The binder covered a surface of the uncharacterized MG010 homolog from Mycoplasma pneumoniae where a helix near the N-terminus met neighbouring strands and loops, placing aromatic and aliphatic side chains among charged ones. All effects on binding were assessed from predicted structures of the complex and their computed interface quality, and none was measured.

Target sequence: MELRNTKLEQLFYIYHRNLKYRCPMQYLTKRGFNLQDLLSVGGGLAYLGEKQWLNLSLYNFNNQLVGFLSRKVGFEKKFLYLPINKPPSKSESFLGLKHLPTETNTIYLVEGDFDWLAFRKGGILNCLPLCGLTLSDKQMKFFQQSKIEKVVLCLDNDFAGKVAAANLERILKNAGFQVKVVQLKGKVKDWNELLLLYPKNWAKALRDHLAL

Starting minibinder, of 81 residues: SEAKEFIEDNPDEYKAAEEFSKKHLTDEDIEELKELFKTDGKGDKLFDWFERIMDKHANSEADFGAVFFLIVVVILANENN

Predicted structure:
Amino acid sequence: MELRNTKLEQLFYIYHRNLKYRCPMQYLTKRGFNLQDLLSVGGGLAYLGEKQWLNLSLYNFNNQLVGFLSRKVGFEKKFLYLPINKPPSKSESFLGLKHLPTETNTIYLVEGDFDWLAFRKGGILNCLPLCGLTLSDKQMKFFQQSKIEKVVLCLDNDFAGKVAAANLERILKNAGFQVKVVQLKGKVKDWNELLLLYPKNWAKALRDHLAL
Amino acid sequence: SEAKEFIEDNPDEYKAAEEFSKKHLTDEDIEELKELFKTDGKGDKLFDWFERIMDKHANSEADFGAVFFLIVVVILANENN
């Protein structure tokens, strides 16, 4: 535990410094983000060969760093969990969990890493990405042992996201949570796309779309 | 070891790192890298070494990847037990 955390913390630091040194600003700007949006959550930049990978950190339920979700910079939509040779347990962690406010009573669940960054950029810090479409039994148990009372499901505006929201609503209500499902409208596929439509007034646009 | 597994999983990247090292790095550069890891708690001086090598020698993204690979290997090879 401590030895592995030490190596992971050194990797975290190196990736974080590298993001400052070689930030793929054109890529971030195209997605509606700046460097500070990534730095605020300890974002990092890895190289694998000549390819750049943008890192966001996963934490276990004790807020210990366990690894990274790495997004390939560029046209190809590709993700890896780092370290490759011993990837973190997705079922026993959350991307960005360390940054969830400790007294969270209402949590917003989004689908992807960039949707999570968009919520944070808009001022909604009580948010976690599923990085998928399900909650594991262990993730559910973590919620049940926390102060969380209400879950707002903010998944993608596509068939898979809508099915997942319906399934999660049923499971979470059966577990005793209040549940609200927020549907994006029109042809906007996810919250990152919505950010791109309202770059100057994102916080207000986000609140309006969440009916806050 | 984690370093050995990382090298075995990424043979092309390791080869590129070796080629860069032979072309641009002295034995003293390599020994400095190894010693910095032993004495550098969170990686400040390790990353400063990386920046210096890149500023002096790098001409492509492949060069950055090659030297960054060395950094990761050194971190993974740390036998702090």

The binder engaged this surface mainly through its fourth and fifth helices. Helix 4 ran along the target helix from Y13 to Y21, while helix 5 lay against both that helix and the strand bearing target Y47. Each design was made from the running best, initially this starting sequence, and compared with it.

## Design 1: D44E/F68Q

D44E/F68Q was probably a poorer predicted binder and was not kept. In helix 5, F68 had rested against target I14, Y15, N18, A46 and Y47. Glutamine retained Y47 and hydrogen-bonded to N18 but gave up the rest of this largely nonpolar patch. In helix 4, E44 lost the hydrogen bond to target Y13, so either replacement could have contributed.

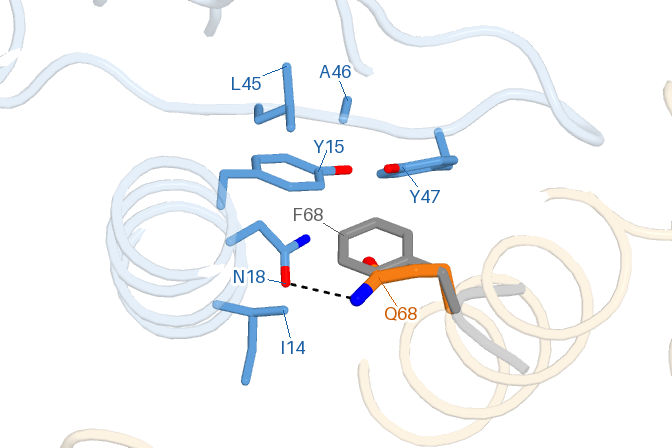
F68Q beside target I14, Y15, N18 and Y47, with the old side chain gray, the new one orange and target residues blue. Here and below, any dashes link polar atoms that lie close in one sampled model; the description keeps to bonds found in a majority of the models.

## Design 2: E2L/D44E

E2L/D44E was predicted to be tolerated, without displacing the running best. In helix 1, leucine exchanged salt bridges with target R4 and K7 for packing against target M1, L3, K7 and K86 and a backbone hydrogen bond to target N85. E44 again lost its hydrogen bond, which suggested that F68Q had been the likelier liability in design 1.

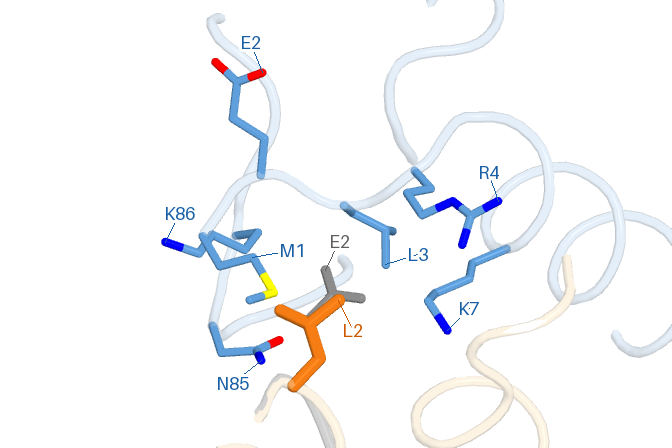
E2L among target M1, L3, R4, K7, N85 and K86.

## Design 3: D44E/F68E

Combining D44E with F68E was predicted to be severely damaging. The binder could not be placed reliably, so no new contacts could be read. Since D44E had appeared in a tolerated design, the likely cause was a charge introduced where the phenyl ring had covered nonpolar surface.

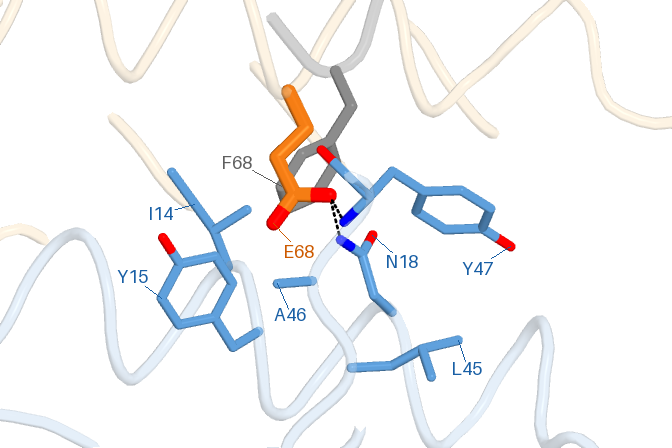
F68E with target I14, Y15, N18, A46 and Y47.

## Design 4: N78Y

N78Y gave a far poorer predicted binder. N78, in the loop after helix 5, had only grazed target K7 and Q10, yet tyrosine left no dependable model of the complex. These sparse contacts did not explain so large an effect.

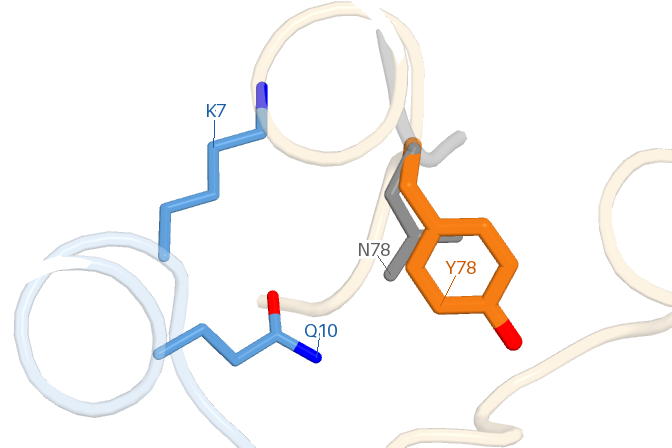
N78Y with target K7 and Q10.

## Design 5: K42S/F64K

K42S/F64K was predicted to be advantageous and became the running best. Serine in the loop before helix 4 largely withdrew from target Y13. In helix 5, K64 kept the phenylalanine's contact with target Y47, lost target Y21 and brought a like charge near target R22.

These local changes looked unfavourable, and helix 4 also lost contacts. However, binder E5 now reached target I84, and binder F6 met target L48 and P83. Closer engagement of helix 1 may have outweighed the losses, although neither replacement could be credited alone.

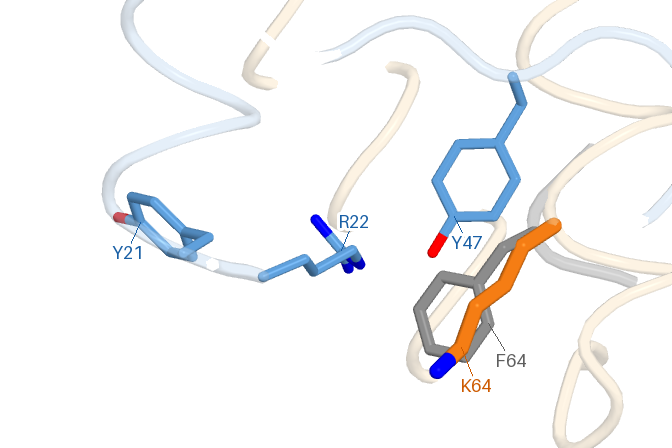
F64K beside target Y21, R22 and Y47.

## Design 6: F6Y/K64Y

F6Y/K64Y was a poorer predicted binder. Y64 removed the like-charge pairing and lay against target R22 and Y47, but Y6 lost the phenylalanine's hold on target L48 and P83. The added hydroxyl may have suited that nonpolar patch badly, though the two effects were not separated.

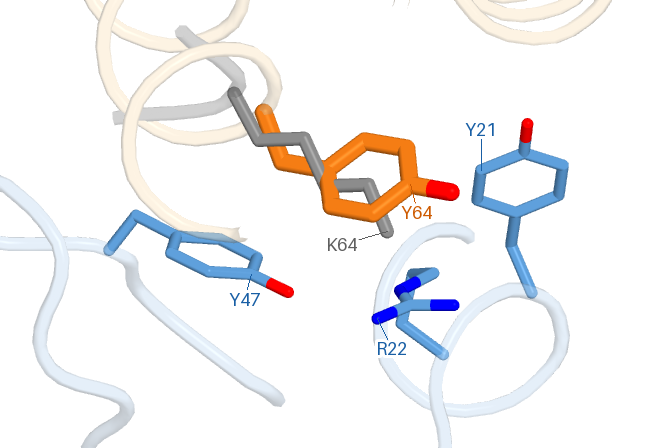
K64Y beside target Y21, R22 and Y47.

## Design 7: F37A/G41P

With F37A/G41P the design was a better predicted binder, and both replacements were carried forward. F37 in helix 3 had made no lasting target contact, whereas A37 formed a backbone hydrogen bond to target Q10. P41, like glycine before it, only brushed that residue. A smaller side chain or a stiffer loop may have helped position the backbone.

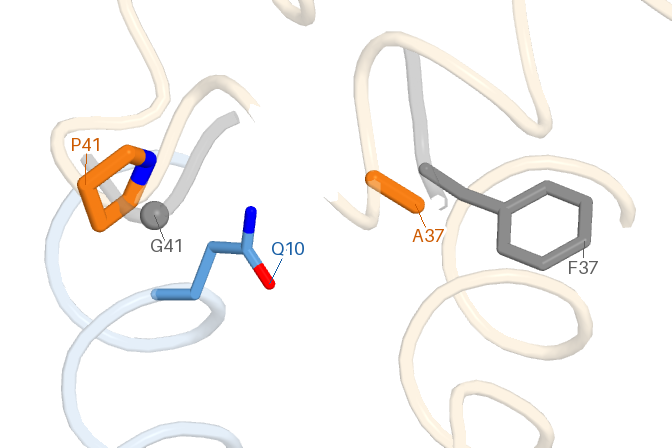
F37A/G41P near target Q10.

## Design 8: E61R

The single replacement E61R was predicted to be highly damaging. E61 in helix 5 had lain against target E50, and arginine might have seemed a natural partner for that acid. Instead, no reliable binding arrangement emerged. Its greater length, or repulsion from target R22, was a possible but unconfirmed cause.

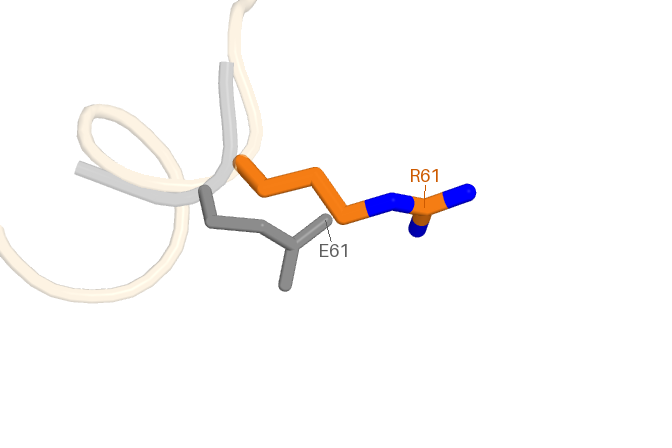
E61R, with the old binder laid onto the new pose and no target residue close enough to be drawn.

## Design 9: F47Q

F47Q produced a poorer predicted binder. From helix 4, the ring had spanned target I14, R17, N18 and Y21, of which glutamine retained only Y21. The salt bridge between binder D48 and target R17 also disappeared. A flexible amide apparently could not substitute for a broad aromatic face along this helix.

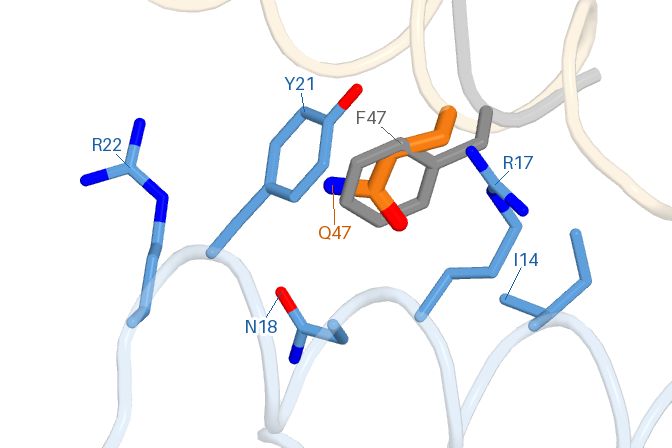
F47Q against target I14, R17, N18 and Y21.

## Design 10: P41N/M54T

Predicted binding was essentially unchanged by P41N/M54T, and the running best stood. Both positions remained marginal, 41 near target Q10 and 54 near target R22, which may explain their tolerance. The result also hinted that proline was not essential to the gain in design 7.

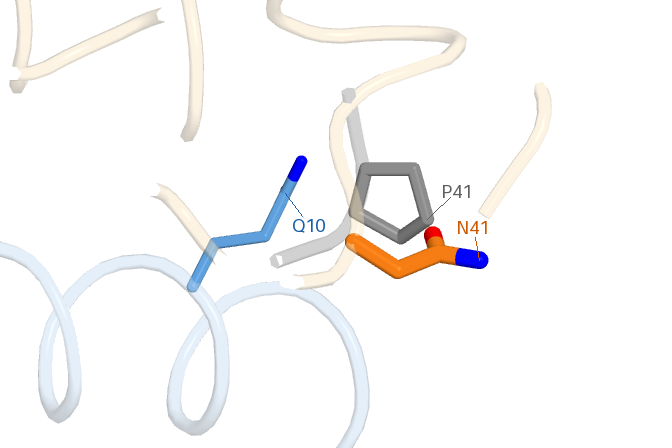
P41N near target Q10.

## Design 11: K64M/N80Y

K64M/N80Y was predicted to be damaging. Methionine preserved packing with target Y47 and removed the charge beside target R22, while Y80, near the binder's C-terminus, only skimmed target M1 and K7. Binder E2 lost its salt bridge to target K7, and binder D44 left target Y13. The cost could not be assigned to one replacement.

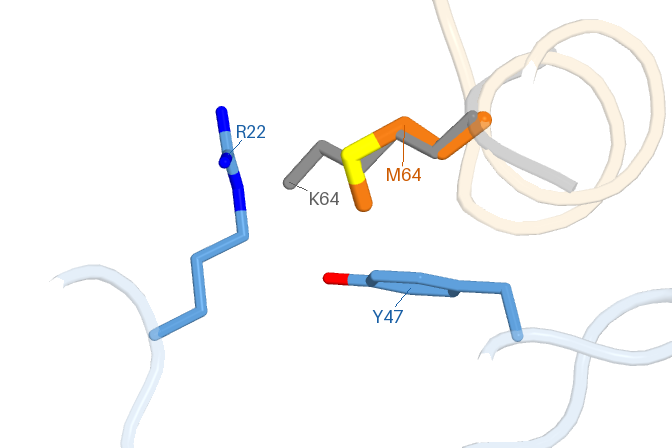
K64M beside target R22 and Y47.

## Design 12: K64E

K64E was a much poorer predicted binder. Locally it looked attractive, since glutamate formed a salt bridge with target R22 and a hydrogen bond to target Y47. However, binder E5, F6 and N10 lost contacts with target I84, P83 and L48, respectively. The new pairing may have shifted the binder at the expense of this more distant packing.

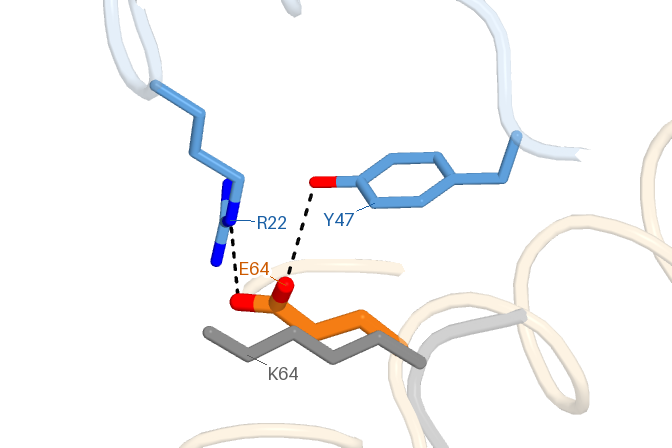
K64E beside target R22 and Y47.

## Design 13: F50Q

F50Q was predicted to be advantageous and joined the running best. The phenylalanine in helix 4 had scarcely reached target N18, R22 and Y47, whereas glutamine hydrogen-bonded to N18. Exchanging an underused ring for a matched polar partner seemed to outweigh the loss of contacts from binder D44 and D48 to target Y13 and R17.

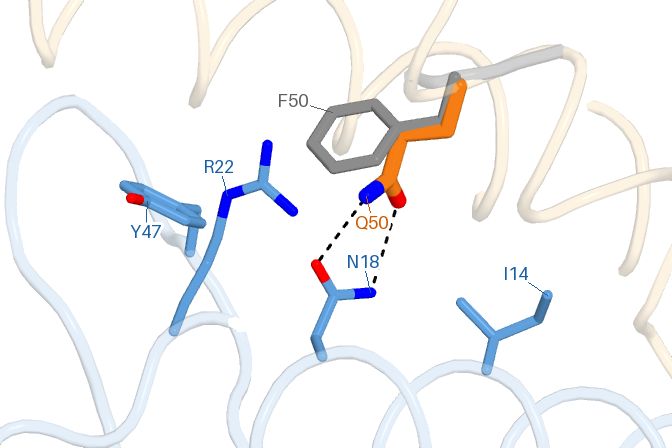
F50Q among target I14, N18, R22 and Y47.

## Design 14: S42N/E61L

S42N/E61L yielded a far poorer predicted binder. Position 42 stayed at the margin of target Y13. L61 lay against target Y47, E50 and Q52 but could not make the hydrogen bond that glutamate had formed with Y47, and helix 1 lost its packing with target L48, P83 and I84. Together with E61R, this suggested a preference for glutamate at 61, although S42N could have contributed.

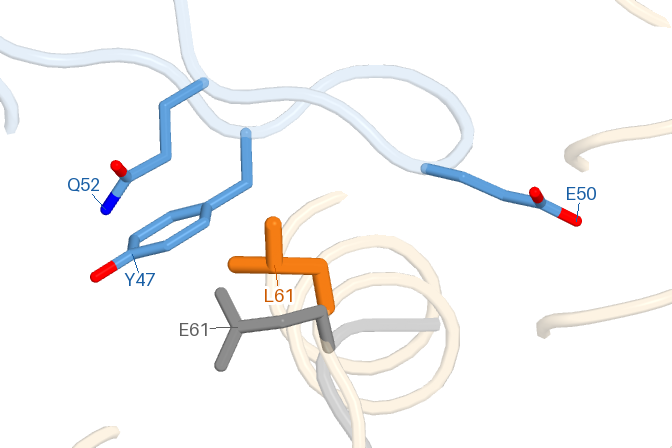
E61L beside target Y47, E50 and Q52.

## Design 15: Q50H

The replacement Q50H was predicted to be damaging. Histidine lost the hydrogen bond to target N18 and, like the earlier phenylalanine, made only glancing contact. Binder D44 regained target Y13, but helix 1 again lost contacts. The reach and geometry of glutamine therefore seemed to matter more than polarity alone.

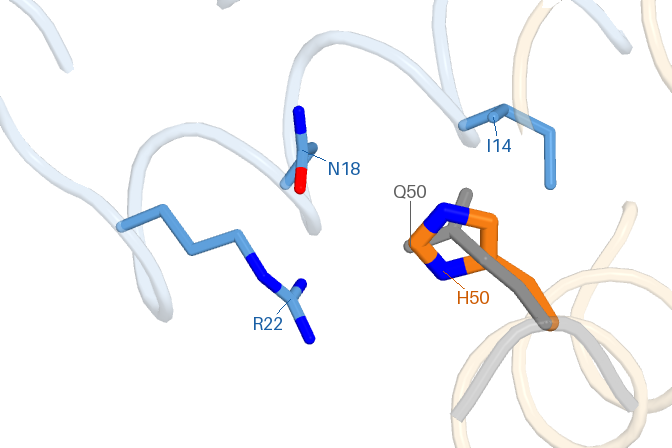
Q50H near target I14, N18 and R22.

## Design 16: P41L/K64M

P41L/K64M was a poorer predicted binder. L41 reached target N5 and M64 lay against target R22 and Y47, but binder F6 and E13 parted from target P83 and L48. Methionine at 64 had now featured in two poorer designs, which cast suspicion on it without isolating its effect.

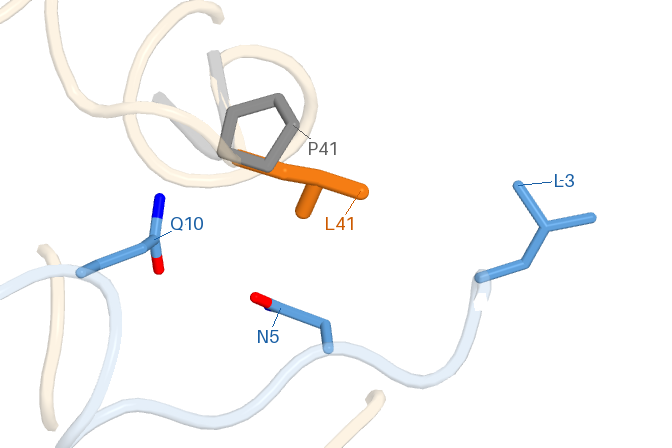
P41L with target L3, N5 and Q10.

## What the predictions favoured

The best design overall was design 13, which carried F37A/G41P/K42S/F50Q/F64K. It was a far better predicted binder than the start, with a confidently modelled interface.

Final sequence: SEAKEFIEDNPDEYKAAEEFSKKHLTDEDIEELKELAKTDPSGDKLFDWQERIMDKHANSEADKGAVFFLIVVVILANENN

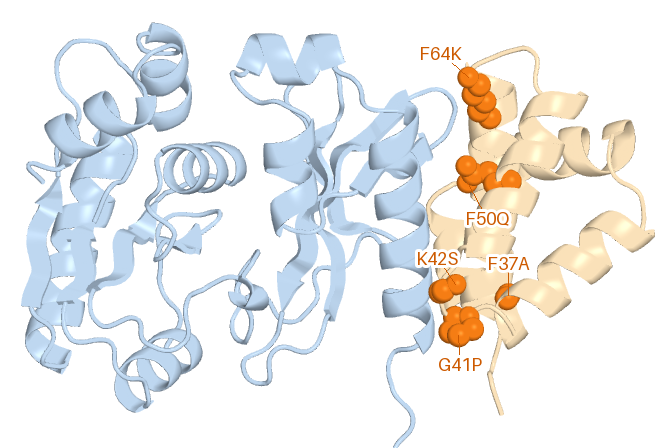
The final complex, with the target pale blue, the binder pale orange and side chains that differ from the start as orange spheres.

The predictions favoured a nonpolar centre, with binder F47 along the target helix and binder F68 over target I14, Y15, A46 and Y47. Binder L46, V72 and I75 extended this packing but were never varied. Around the centre, the preferred groups were polar: glutamine at 50 for target N18, glutamate at 61 near target Y47, and a backbone hydrogen bond from A37 to target Q10. Designs with lysine at 64 fared best despite the neighbouring target R22, and poorer designs often lost packing between helix 1 and target L48, P83 or I84.

The predictions disfavoured glutamine at 47, glutamate and probably glutamine at 68, rings at 50, arginine or leucine at 61, glutamate at 64 and tyrosine at 78, although the evidence on position 68 and on L61 came from paired replacements. Positions 2, 41, 44 and 54 accepted some change. Overall, they favoured keeping the whole binding surface engaged over gaining one attractive local contact.